# An antibody against a group II intron maturase, residue by residue

A tyrosine on one of the target's helices lies where both chains of the starting antibody meet it, within a site rich in lysine and arginine. The target is the group II intron reverse transcriptase/maturase of Clostridioides difficile, possibly just one domain of it.

Target sequence: MSIPFKDKIEKFLFSNGIVKQRSDNGKLEPIHRPQLLNRTDLEIVTIYNAELRGICNYYGLASNFNKLIYFNYLMEYSCLKTLAGKHRSKVSKIRAMYKDGTG

Starting antibody Fv: VH: EVQLVESGGGLVQPGGSLRLSCVASGFTFSSYEMNWVRQAPGKGLEWLSYIDSDGDVIYYADSVKGRFTISRDNAKNSMYLQMNSLRAEDTAVYYCVRDRFPDFVPGDDPDSPSWGQGTLVTVSS VL: DIVMTQSPLSLPVTPGEPASISCRSSQSLEMPTIRSPDWYLQKPGQSPQLLIYLASIRESGVPDRFSGSGSGTDFTLKISRVEAEDVGVYYCMQGDLTWTFGQGTRLEIK

All structures and changes in binding here are predictions, not measurements. HC and LC mark the antibody's heavy and light chains, each numbered sequentially; residues without a prefix belong to the target. Each mutant is compared with the reference, the best design so far.

## The edges of the site

The first mutant has asparagine in place of HC Gly107, in CDR-H3. Predicted effect on affinity: essentially none. Glycine only grazes Glu29, and asparagine merely brushes it and Arg22. The LC Thr33 backbone gains a hydrogen bond to Glu76 while HC Asp109 loses its salt bridge to Arg22, perhaps an even trade.

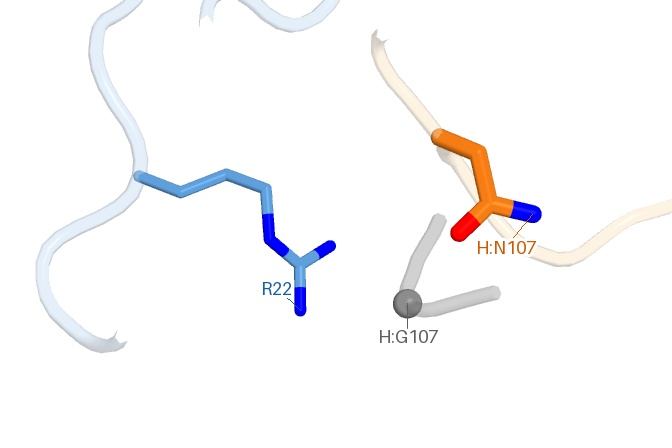
Asparagine in place of HC Gly107 near Arg22, with the old residue gray, the new one orange and the target blue. Only one of the repeated predictions is pictured each time, with dashes for its possible hydrogen bonds; the text follows the consensus of the predictions, so the two can differ.

Tyrosines in place of HC Val57 (CDR-H2) and LC Ser56 (CDR-L2) severely compromise predicted affinity. Valine packs against Lys93 and Ala96, and serine against Asn66, but the mutant cannot be placed reliably on the target. One or both rings may be too bulky.

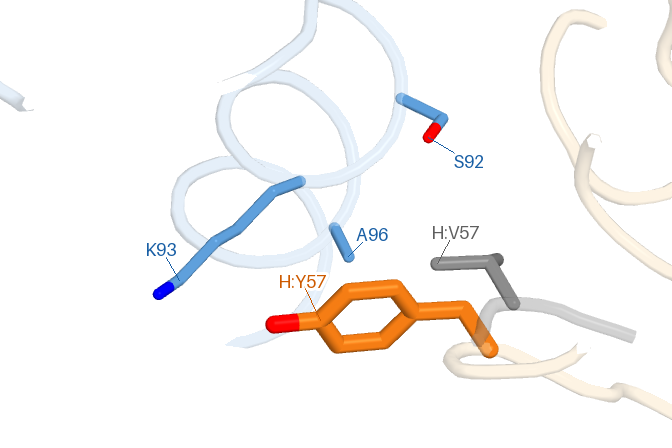
Tyrosine in place of HC Val57, with Ser92, Lys93 and Ala96.

For predicted binding, alanine in place of LC Met31, in CDR-L1, is neutral. Methionine makes no lasting contact and alanine only skims Asn72, so the long side chain seems dispensable.

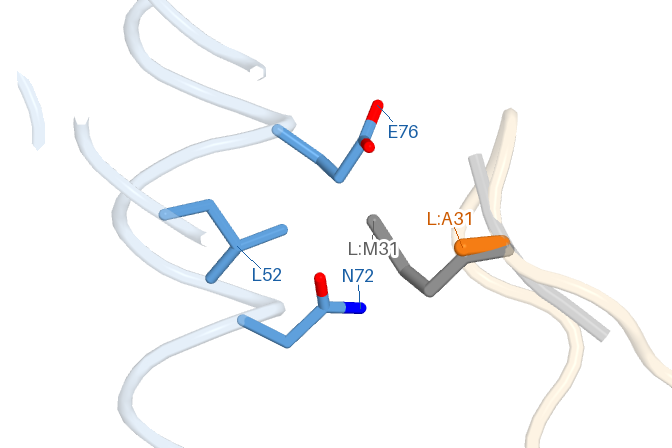
Alanine in place of LC Met31, with Asn72 and Glu76.

## The helical face

Next comes serine in place of HC Tyr59, in CDR-H2. Expected effect on affinity: detrimental. Tyrosine lies against Lys99 and hydrogen-bonds to Asp100. Serine keeps a hydroxyl but apparently lacks the reach for either contact, and the salt bridge from LC Asp96 to Arg95 also goes.

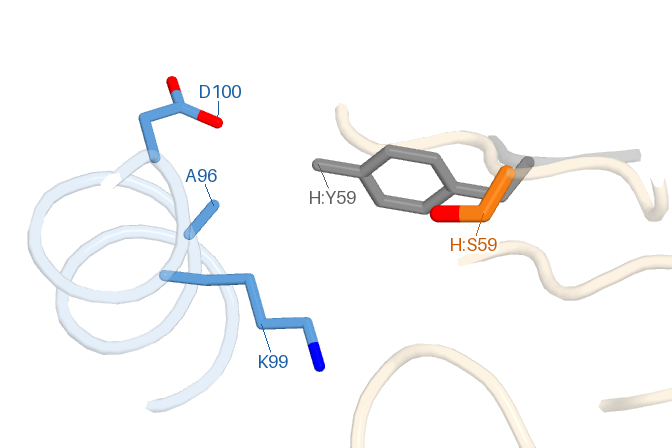
Serine in place of HC Tyr59, with Ala96, Lys99 and Asp100.

Serine in place of LC Pro32 (CDR-L1), together with leucine in place of LC Ile57 (CDR-L2), boosts predicted affinity. Proline has no hydrogen-bond donor and hardly meets Glu76, whereas serine bonds to it. Leucine rests on Ile69 where isoleucine rested on Tyr70. The pose shifts, adding salt bridges from HC Glu33 to Arg95 and from HC Asp56 to Lys90. The credit cannot be divided, and both substitutions enter the reference.

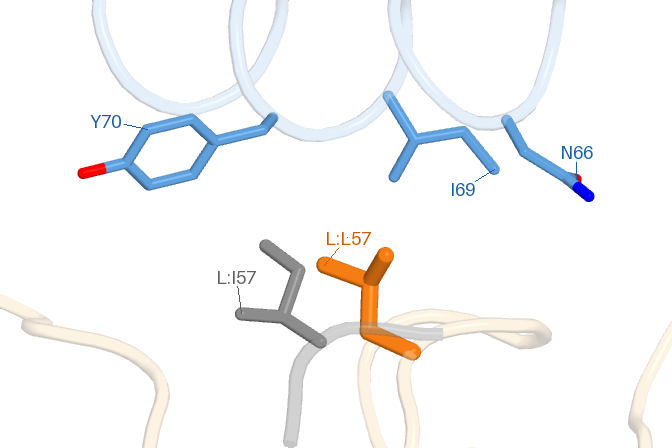
Leucine in place of LC Ile57, with Ile69 and Tyr70.

For modelled binding, isoleucine in place of HC Tyr59 with leucine in place of HC Phe104 (CDR-H3) is detrimental. Tyrosine's contacts with Lys99 and Asp100 vanish, as do phenylalanine's packing and backbone hydrogen bond with Tyr73. Neither aliphatic replacement holds a steady contact. The result echoes serine at HC 59, though either substitution could be responsible.

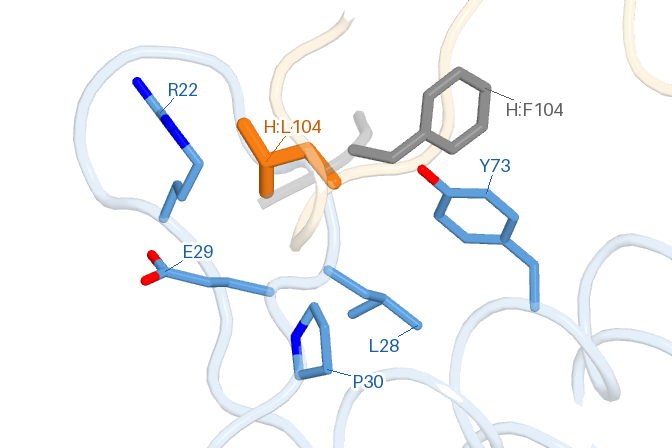
Leucine in place of HC Phe104, with Glu29, Pro30 and Tyr73.

Now take phenylalanine in place of HC Asp103 (CDR-H3) and tryptophan in place of LC Thr33 (CDR-L1). Computed effect on affinity: detrimental. Phenylalanine packs against Arg22, Glu29, Pro30 and Tyr73 and removes a like-charge encounter with Glu29, but gives up aspartate's salt bridge to Lys81. Tryptophan keeps threonine's contacts with Ile69 and Asn72, yet loses Tyr73 and the backbone bond to Glu76. The added aromatic surface seems not to repay these losses.

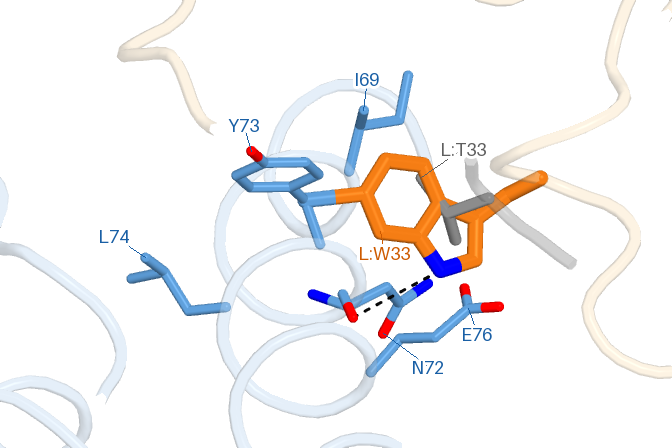
Tryptophan in place of LC Thr33, with Ile69, Asn72, Tyr73 and Glu76.

## Lys90 and the ridge around Tyr73

Glutamate in place of HC Asp52, in CDR-H2, sharply lowers predicted affinity. Aspartate forms a salt bridge with Lys90 while packing and hydrogen-bonding against Ser92. Glutamate keeps the hydrogen bond but leans on Lys93, and both it and HC Asp56 lack the bridge to Lys90. The charge is unchanged, so the extra methylene probably spoils the geometry.

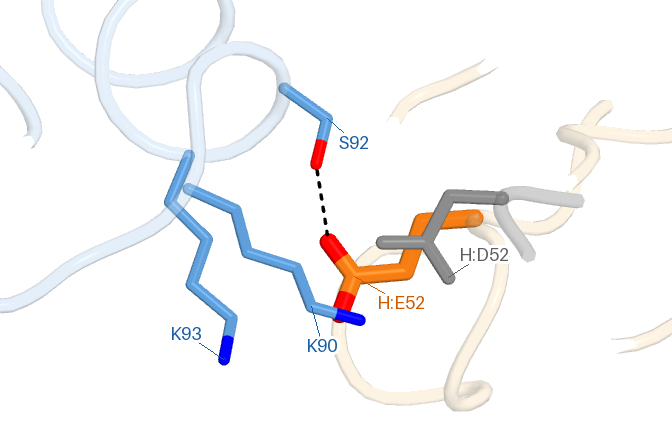
Glutamate in place of HC Asp52, with Lys90, Ser92 and Lys93.

For expected binding, histidine in place of LC Ile34, in CDR-L1, is detrimental. Isoleucine nestles against Tyr73, Glu76 and Tyr77, with its backbone bonded to Glu76. Histidine meets Arg95 instead, and the pose shifts. A flat, polar ring seems a poor match for the space beside these tyrosines.

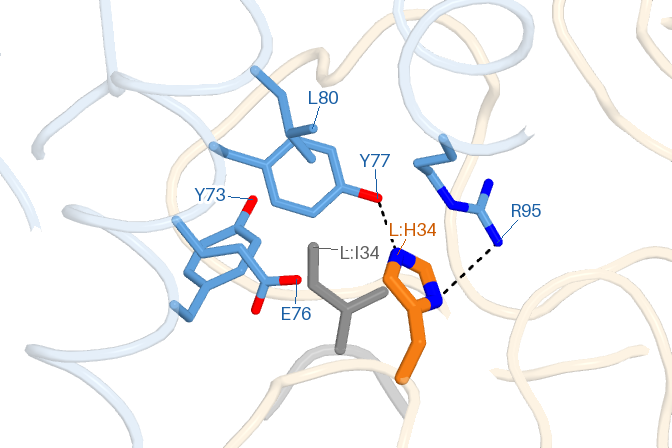
Histidine in place of LC Ile34, with Tyr73, Glu76, Tyr77 and Arg95.

## CDR-H3 and its surroundings

Consider leucine in place of HC Pro106. Predicted effect on affinity: beneficial. Proline packs on Tyr70 and bonds through its backbone to Lys27, while leucine scarcely reaches His32, so local contacts do not explain the gain. Removing proline's constraint may let the loop resettle: in the shifted pose, HC Asp54 and HC Asp103 pack against Lys90 and HC Pro102 against Lys81, while HC Phe104 leaves Tyr73. This mutant becomes the reference.

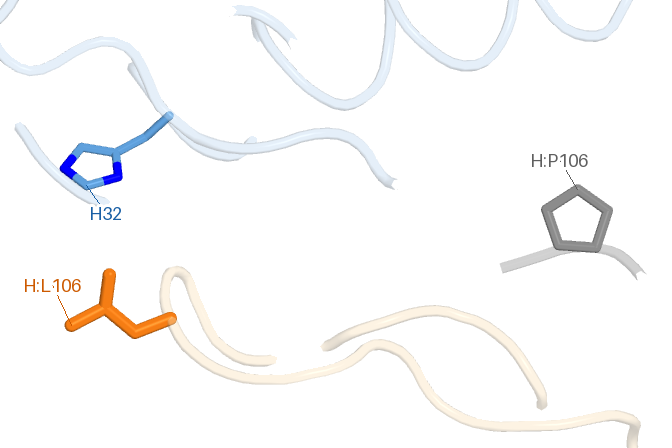
Leucine in place of HC Pro106, near His32.

Arginine in place of HC Phe104 with glycine in place of HC Val105 greatly compromises modelled affinity. Phenylalanine now rests on Lys90, whereas arginine finds no stable partner. Valine sits against His32, Ala84 and Gly85, but glycine only brushes Glu29 and Lys81. Losing that hydrophobic contact could loosen the loop, although this pair alone cannot separate the effects.

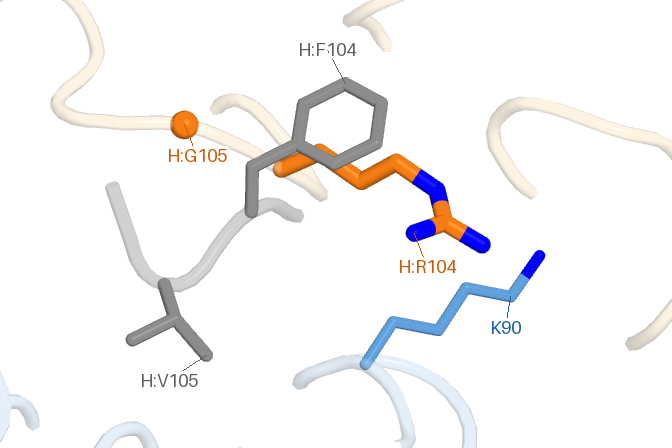
Arginine and glycine in place of HC Phe104 and HC Val105, with Lys90.

## CDR-L1, CDR-H2 and their neighbors

For computed binding, aspartate in place of HC Ser53 (CDR-H2) with leucine in place of LC Ile34 is detrimental. Aspartate turns a glancing contact with Lys90 into a salt bridge, but the pose shifts and HC Asp54 and HC Asp103 stop packing on that lysine. Leucine keeps Tyr73 and Tyr77 while exchanging Glu76 for Arg95. A new salt bridge does not guarantee a better interface overall.

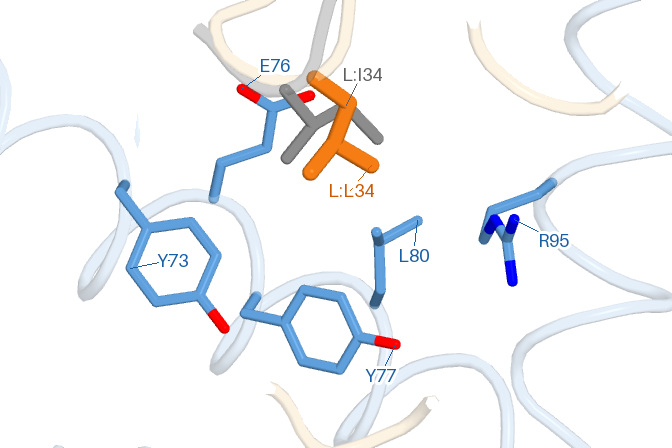
Leucine in place of LC Ile34, with Tyr73, Glu76, Tyr77 and Arg95.

Another mutant has valine in place of LC Thr33 and leucine in place of LC Ile34. Expected effect on affinity: detrimental. Both retain the old contacts, and valine adds packing on Glu76, so the local picture offers no explanation. Farther away, HC Asp52 and HC Asp56 lose their salt bridges to Lys90, and HC Asp52 pairs with Lys93 instead.

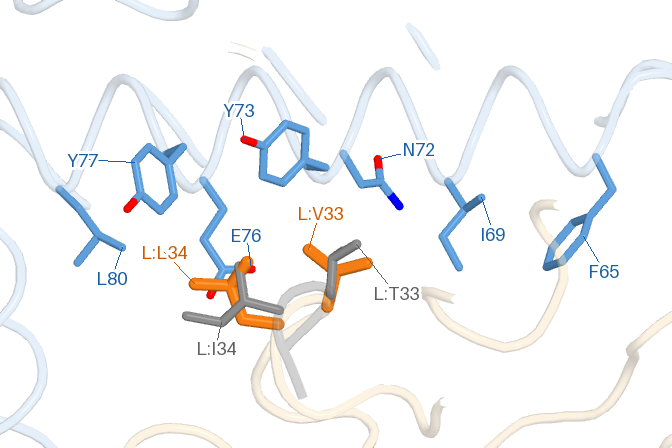
Valine and leucine in place of LC Thr33 and LC Ile34, with Ile69, Tyr73, Glu76 and Tyr77.

Alanine in place of HC Val57, with isoleucine in place of the framework residue LC Tyr53, markedly weakens predicted affinity. Valine covers Ser92, Lys93 and Ala96, and tyrosine only grazes Lys27; neither replacement keeps a steady contact. Valine's lost packing is the more visible cause, but the framework substitution may matter too.

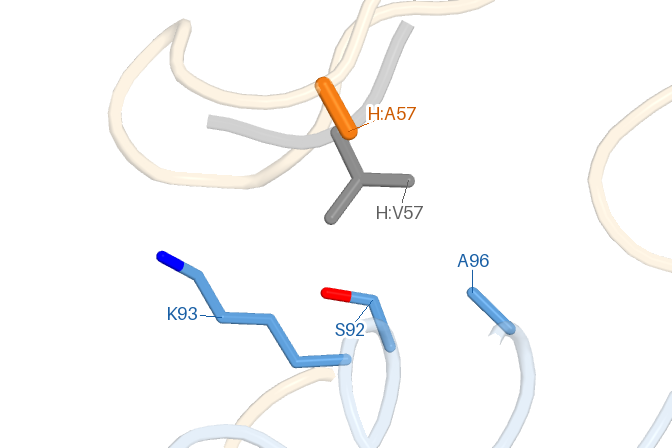
Alanine in place of HC Val57, with Ser92, Lys93 and Ala96.

For predicted binding, arginine in place of HC Phe104 with valine in place of LC Thr33 is neutral. Arginine trades phenylalanine's packing on Lys90 for light touches on Lys81, Lys90 and Val91. Valine, shaped much like threonine, again preserves its contacts. Unless these substitutions offset each other, their earlier partners, glycine at HC 105 and leucine at LC 34, are the likelier sources of those losses.

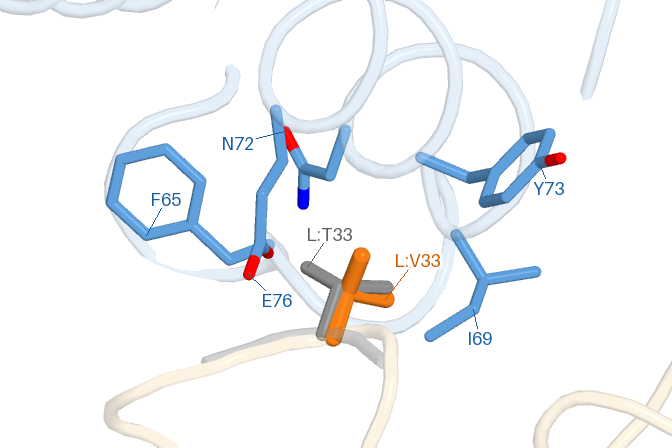
Valine in place of LC Thr33, with Ile69, Asn72, Tyr73 and Glu76.

## The whole interface

The best design carries serine in place of LC Pro32, leucine in place of LC Ile57 and leucine in place of HC Pro106. It is predicted to bind far better than the starting antibody, with a confidently modelled interface.

Final sequence: VH: EVQLVESGGGLVQPGGSLRLSCVASGFTFSSYEMNWVRQAPGKGLEWLSYIDSDGDVIYYADSVKGRFTISRDNAKNSMYLQMNSLRAEDTAVYYCVRDRFPDFVLGDDPDSPSWGQGTLVTVSS VL: DIVMTQSPLSLPVTPGEPASISCRSSQSLEMSTIRSPDWYLQKPGQSPQLLIYLASLRESGVPDRFSGSGSGTDFTLKISRVEAEDVGVYYCMQGDLTWTFGQGTRLEIK

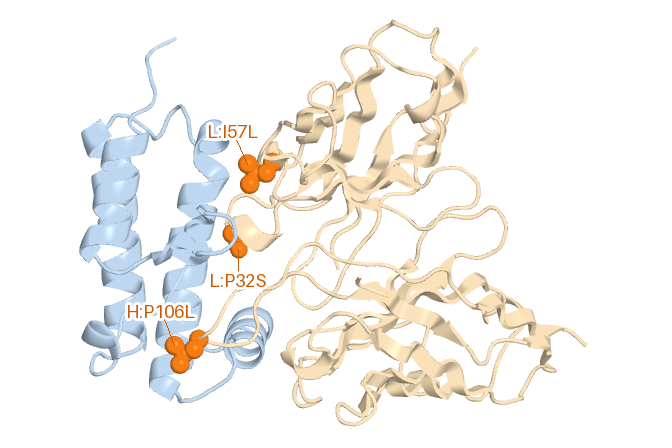
The final complex, with the target pale blue, the antibody pale orange and the substituted side chains as orange spheres.

The predictions favor well-placed acids against this basic target: HC Asp52, HC Asp54 and HC Asp56 around Lys90, HC Glu33 and LC Asp96 at Arg95, and CDR-H3 aspartates at Lys20, Arg22 and Lys81. Length matters as well as charge, especially at HC 52.

Along the helices, they favor isoleucine at LC 34 against Tyr73 and Tyr77, a small beta-branched residue at LC 33, and tyrosine at HC 59 against Lys99. Serine at LC 32, bonded to Glu76, and leucine at LC 57, on Ile69, are supported as a pair. HC 106 does better with leucine than proline, and valines at HC 57 and HC 105 look worth keeping, though they were changed only alongside other residues.

The predictions argue against lengthening HC Asp52, shrinking HC Tyr59 or reshaping LC Ile34 and, less certainly, against forcing large rings into compact contacts or disturbing the acids around Lys90.